Fitting a minibinder to the helices of a short-chain dehydrogenase

A binder for this site has to cover greasy side chains without stranding the charges beside them. The target is a Pseudomonas protein listed as a short-chain dehydrogenase, and its helices present leucine, isoleucine and methionine among arginine, lysine, aspartate and histidine. Burying the first group releases ordered water, while burying the second costs energy unless the binder supplies polar partners.

The target sequence is: MTDFTPLQSNLTPTPVFHLDRNAPAADLHGGAVQRIKASRDLMHSLNCLSLKGVSERDLSHFVNAAHLLLQDGCDALDALQWRFDG

The starting minibinder, 68 residues long, is: ESQSLRFAKAIVKELKSGKASIKKLVELIDLLLDAIDAEEKGIDPDDEEAKEIKKKVDDFFEEIAKNN

All structures and changes in binding described here come from computation, and no measurement confirms them. In the starting model, the binder's first helix lies along the target from H67 to Q81, and its second runs from the target's H29 to N47. Each candidate is compared with the template, the best design so far. Substitutions always refer to the binder.

What does V26R+D30E do in the second helix? V26 rests against the target's R40, M43 and H44, while D30 packs on R40 and forms a salt bridge with it. The candidate ranks worse. E30 keeps the salt bridge and R26 still meets M43 and H44, but neither packs on R40, and the binder's I36 loses the target's H29 and L77. A positive charge so near the target's arginine may be unwelcome, though the longer acid could also contribute.

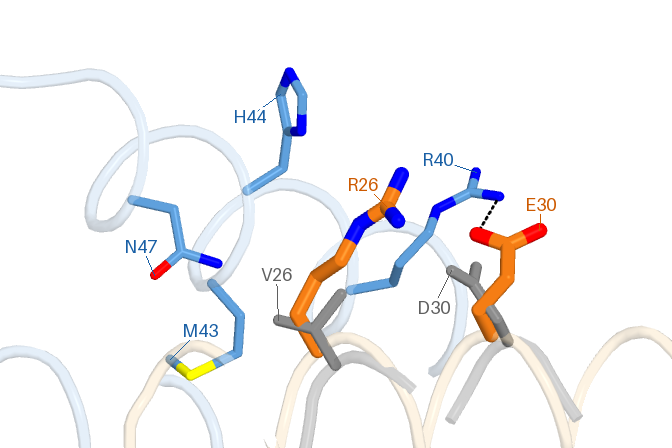
V26R+D30E beside the target's R40, M43, H44 and N47, with old side chains in gray, new ones in orange and target residues in blue. Here and below, any dashes link polar atoms that lie close in one sampled model; the text goes by what most predictions agree on, which may be fewer bonds.

How does L5I+L32W fare? L5, in the first helix, lies on the target's L77, D78 and Q81, and L32, in the second, touches the target's I36. By the model, this candidate is far less likely to bind. It has no reliable placement, so there are no new contacts to read. Tryptophan may be too bulky here, or isoleucine's branch near the backbone may fit poorly.

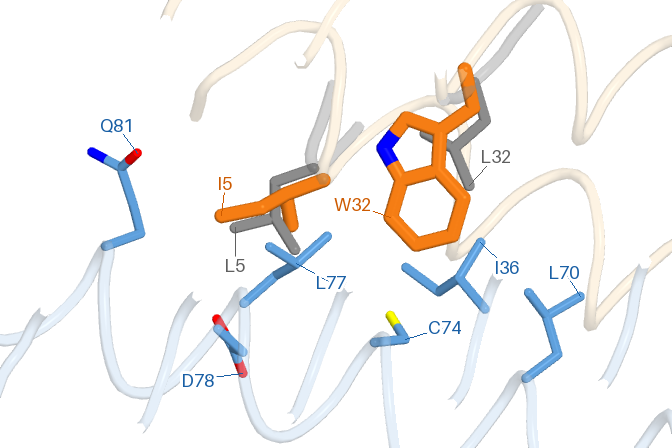
L5I+L32W laid onto the template's pose, with the target's I36, L70, C74, L77, D78 and Q81.

What happens with K9R+I29F? K9 touches the target's C74 and pairs with D78, and I29 leans on the target's R40. Predicted affinity decreases, and the model cannot settle on a bound arrangement. Arginine preserves the positive charge, so crowding by the rigid ring at 29 is a tempting explanation, but the pair does not separate the two effects.

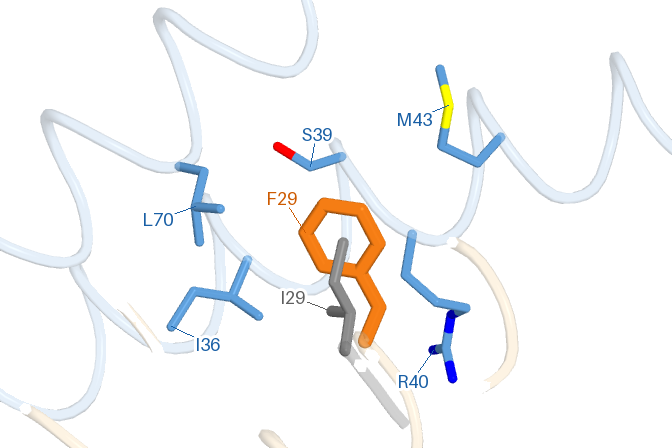
I29F among the target's I36, S39, R40, M43 and L70.

What is the effect of L15I+L33K? L15 sits against the target's M43 and H67, and L33 covers the target's I36 and K37. The change is computed to be strongly unfavorable, and the binder's position becomes uncertain. Lysine would put a positive charge beside K37 and remove a hydrophobic partner from I36. Reshaping the side chain at 15 may add to the cost.

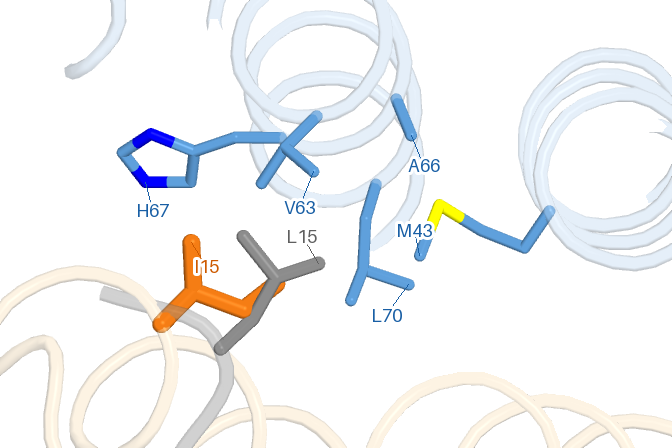
L15I with the target's M43, V63, A66, H67 and L70.

How does the interface respond to L5Q+V26Q? The leucine contacts the target's L77, D78 and Q81, and the valine contacts R40, M43 and H44. The candidate ranks about level with the template, which stays. Q5 hydrogen-bonds to D78 and packs on Q81, while Q26 keeps M43 and H44 and hydrogen-bonds to H44 and N47. The new bonds may only repay the cost of lost hydrophobic contact and of taking water off the amides.

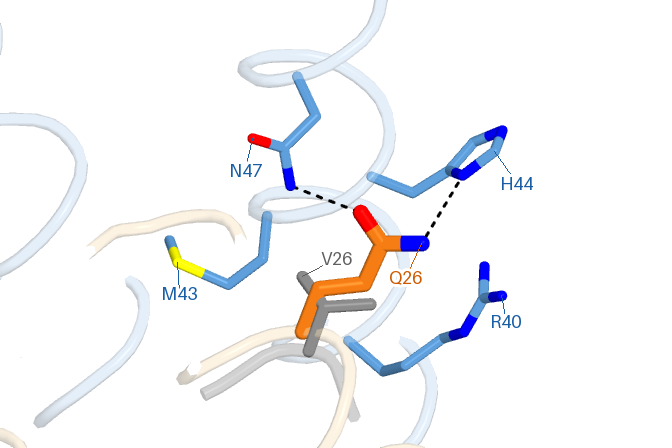
V26Q next to the target's R40, M43, H44 and N47.

What does E40F do on its own? E40, in the second helix, lies against the target's H29. Predicted affinity increases greatly, and this candidate becomes the template. F40 has the same partner, but an aromatic ring plausibly covers histidine better than a carboxylate does, and it is much cheaper to remove from water. Elsewhere, the binder's E1 is no longer near the like charge of the target's D78, which may help, while the K9 salt bridge to D78 and the binder's I36 contact with H29 disappear.

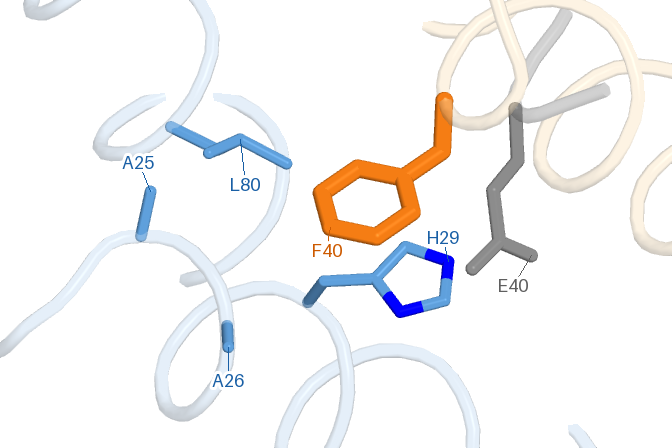
E40F with the target's A25, A26, H29 and L80.

Where does S2A+L33Q+F40T leave the design? S2 hydrogen-bonds to the target's Q81 through its backbone and side chain, L33 rests on the target's I36 and K37, and F40 covers H29. The candidate ranks far worse, with no dependable model of the complex. Losing the ring is a likely factor, given what installing it did, but the serine hydroxyl and the leucine's nonpolar surface go at the same time.

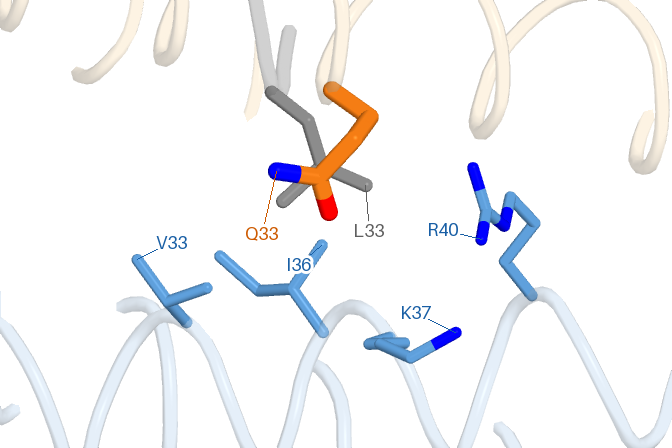
L33Q near the target's V33, I36, K37 and R40.

What comes of L25F? L25, in the second helix, touches the target's M43. Predicted affinity is essentially unchanged, and the substitution is not kept. The ring reaches S39 and L70 as well as M43, while the binder's L15 leaves M43 for V63 and A66. The packing seems to be redistributed, and a wider reach alone earns nothing.

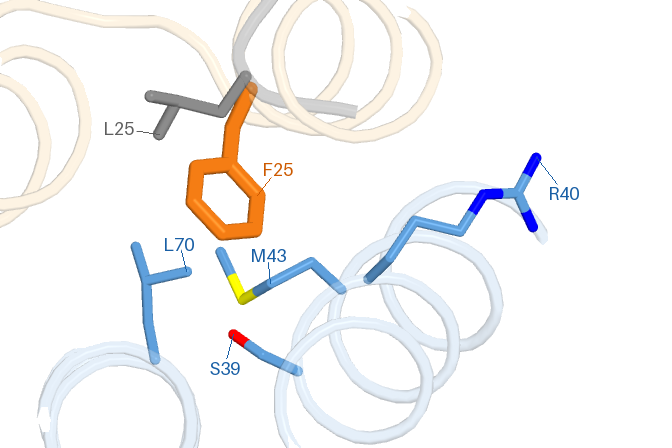
L25F with the target's S39, R40, M43 and L70.

How does S4T+L5H+F40S compare? S4 only grazes the target's L77, L5 lies on L77, D78 and Q81, and F40 meets H29. The combination is predicted to destabilize the complex severely, and no trustworthy pose emerges. Once again a small polar residue replaces the ring at 40 and the design falls far behind, which fits a need for the ring without clearing the other two substitutions.

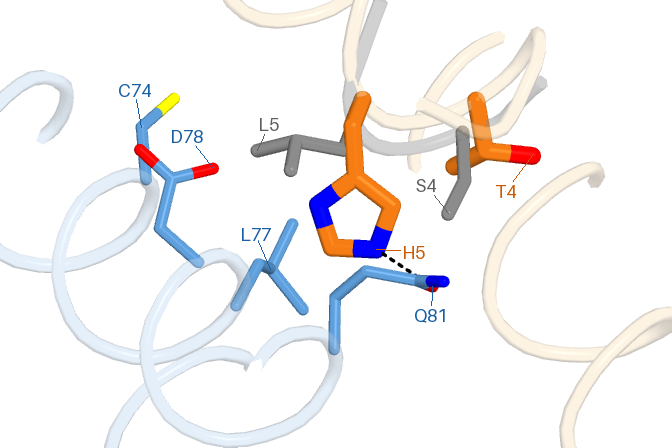
S4T+L5H with the target's C74, L77, D78 and Q81.

What does I29V change? In the current template, I29 contacts the target's R40 and L70. The substitution is computed to be roughly neutral, so isoleucine stays. Valine, shorter by one carbon, keeps R40 but no longer reaches L70, and the binder's L15 loses M43. These contacts appear to matter little in this template.

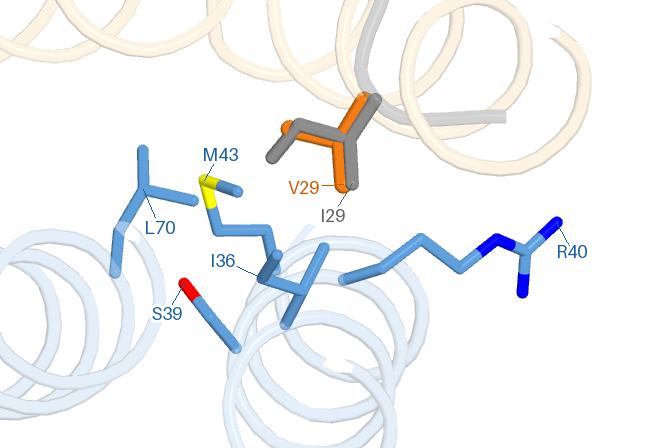
I29V with the target's I36, S39, R40, M43 and L70.

What about V12A+L25F+V26I? V12 touches the target's L70 and Q71, L25 touches M43, and V26 touches R40, M43 and H44. This candidate ranks better, and all three substitutions enter the template. A12 retains L70, F25 spans S39, M43 and L70, and I26 sits on R40 and H44. The binder's L15 again trades M43 for V63 and A66. Since L25F alone was neutral, the gain presumably needs at least one of the other changes. Trimming one helix while enlarging the other may let them seat better.

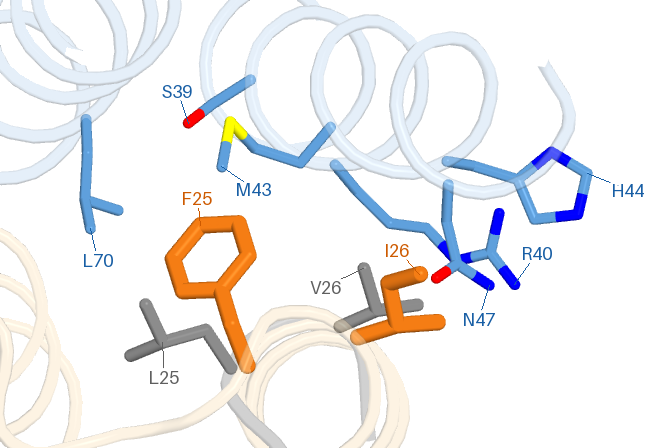
L25F+V26I with the target's S39, R40, M43, H44, N47 and L70.

How does the model treat K9D+I29L? K9 now only brushes the target's C74, while I29 contacts the target's I36, R40 and L70. The candidate is computed to be much less favorable. D9 stays at the margin of C74, L29 exchanges I36 for S39, and the binder's F25 loses S39 and L70. Aspartate may be repelled by the target's nearby D78, and it is a weaker helix former than lysine. The shifted packing around 29 is another possible cause.

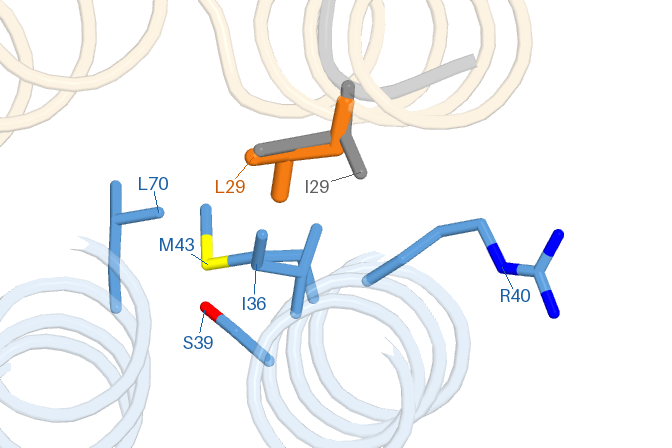
I29L with the target's I36, S39, R40, M43 and L70.

What follows from A20I+I29M? A20 lies in the loop between the two helices with no lasting target contact, and I29 meets the target's I36, R40 and L70. The pair is predicted to stabilize the complex, and both are carried forward. I20 also makes no steady contact, and M29 keeps isoleucine's partners, while the binder's I26 regains M43 and F25 lets go of S39. Flexible methionine may fit the space more comfortably, or the loop may change indirectly, but the contacts do not settle the cause.

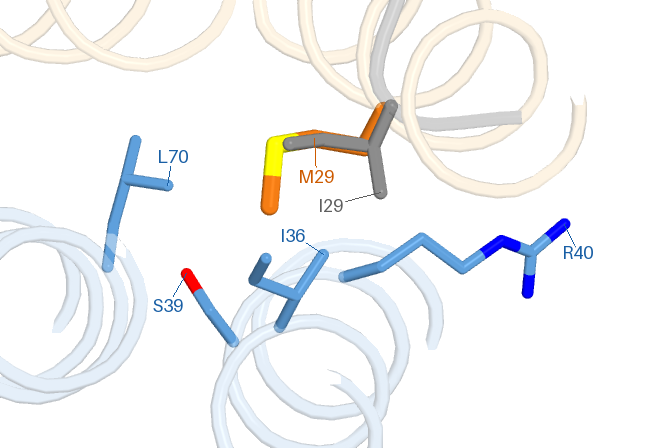
I29M with the target's I36, S39, R40 and L70.

What difference does L5F make? In this template, L5 packs only on the target's D78. The candidate is about as likely to bind, by the model, and leucine is retained. F5 spreads across C74, L77, D78 and Q81, but covering this partly polar edge may cost as much as it returns.

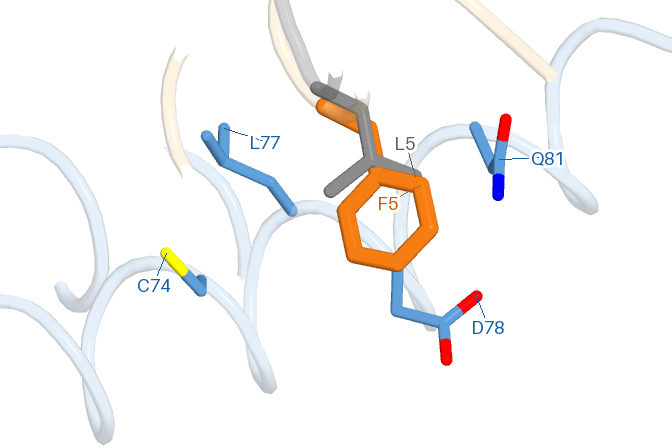
L5F against the target's C74, L77, D78 and Q81.

How does K16R perform? K16, in the first helix, rests on the target's H67. The ranking hardly moves, and the template stands. R16 touches the same histidine and finds no new partner, suggesting that either long, basic side chain serves.

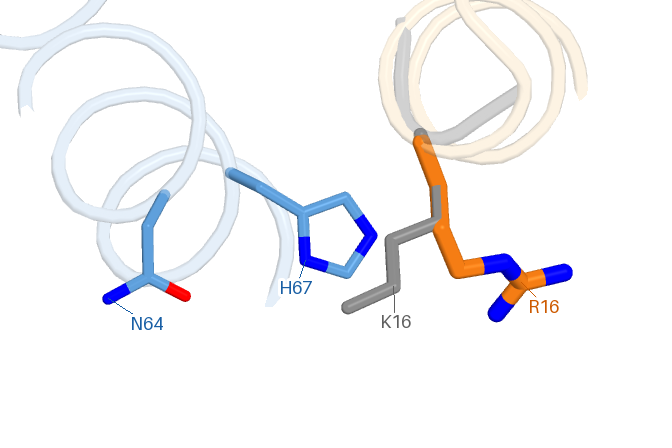
K16R near the target's N64 and H67.

What is the result of A12Y+F25I? A12 touches the target's L70, and F25 lies across M43 and L70. Predicted affinity decreases sharply. Y12 reaches H67, L70 and Q71 and hydrogen-bonds to Q71, but I25 keeps only M43, and the binder's M29 loses the target's I36 and L70. Tyrosine may wedge the helices out of position while the smaller residue at 25 leaves L70 less well covered, though neither change is isolated.

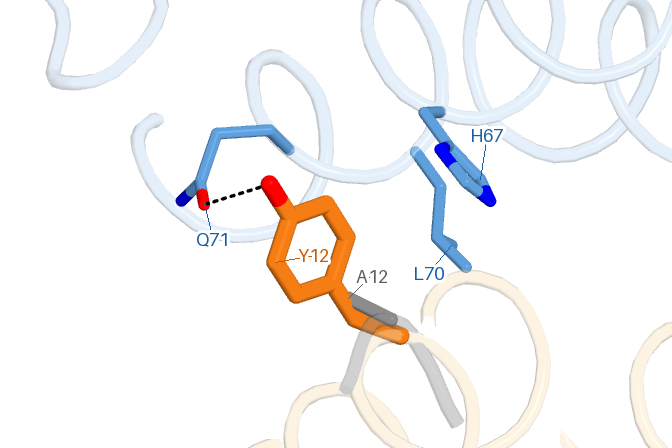
A12Y with the target's H67, L70 and Q71.

The best design overall carries V12A+A20I+L25F+V26I+I29M+E40F. It ranks far better than the start, and its interface is predicted with confidence.

Its sequence is: ESQSLRFAKAIAKELKSGKISIKKFIELMDLLLDAIDAEFKGIDPDDEEAKEIKKKVDDFFEEIAKNN

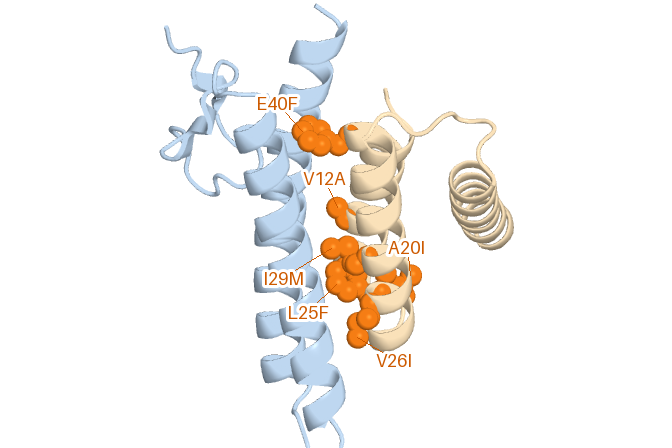
The final complex, with the target in pale blue, the binder in pale orange and side chains that differ from the start as orange spheres.

For this target, the predictions favor an aromatic ring at binder position 40, against the target's H29, the clearest gain from any single substitution. They also favor a hydrophobic center, with the binder's I11, A12, F25 and M29 around the target's L70, and I22, F25 and I26 around M43. A small residue at 12 with a ring at 25 did well as part of a combination. The binder's L15 covers the target's V63, A66 and H67, its L32 and L33 cover the target's I36, and its own I36 meets L77. Polar contacts complete the surface, with the binder's D30 paired to R40 and its S2 hydrogen-bonded to Q81.

The edges look more forgiving: position 5 accepts phenylalanine, or glutamine alongside V26Q, and position 16 accepts either lysine or arginine. The predictions argue against small polar residues at 40, polar replacements for L33, a positive charge at 26, an acid at 9, and large rings at 12, 29 or 32. Each of those warnings comes from candidates with several substitutions, so it is a reason for caution and leaves the individual cause open.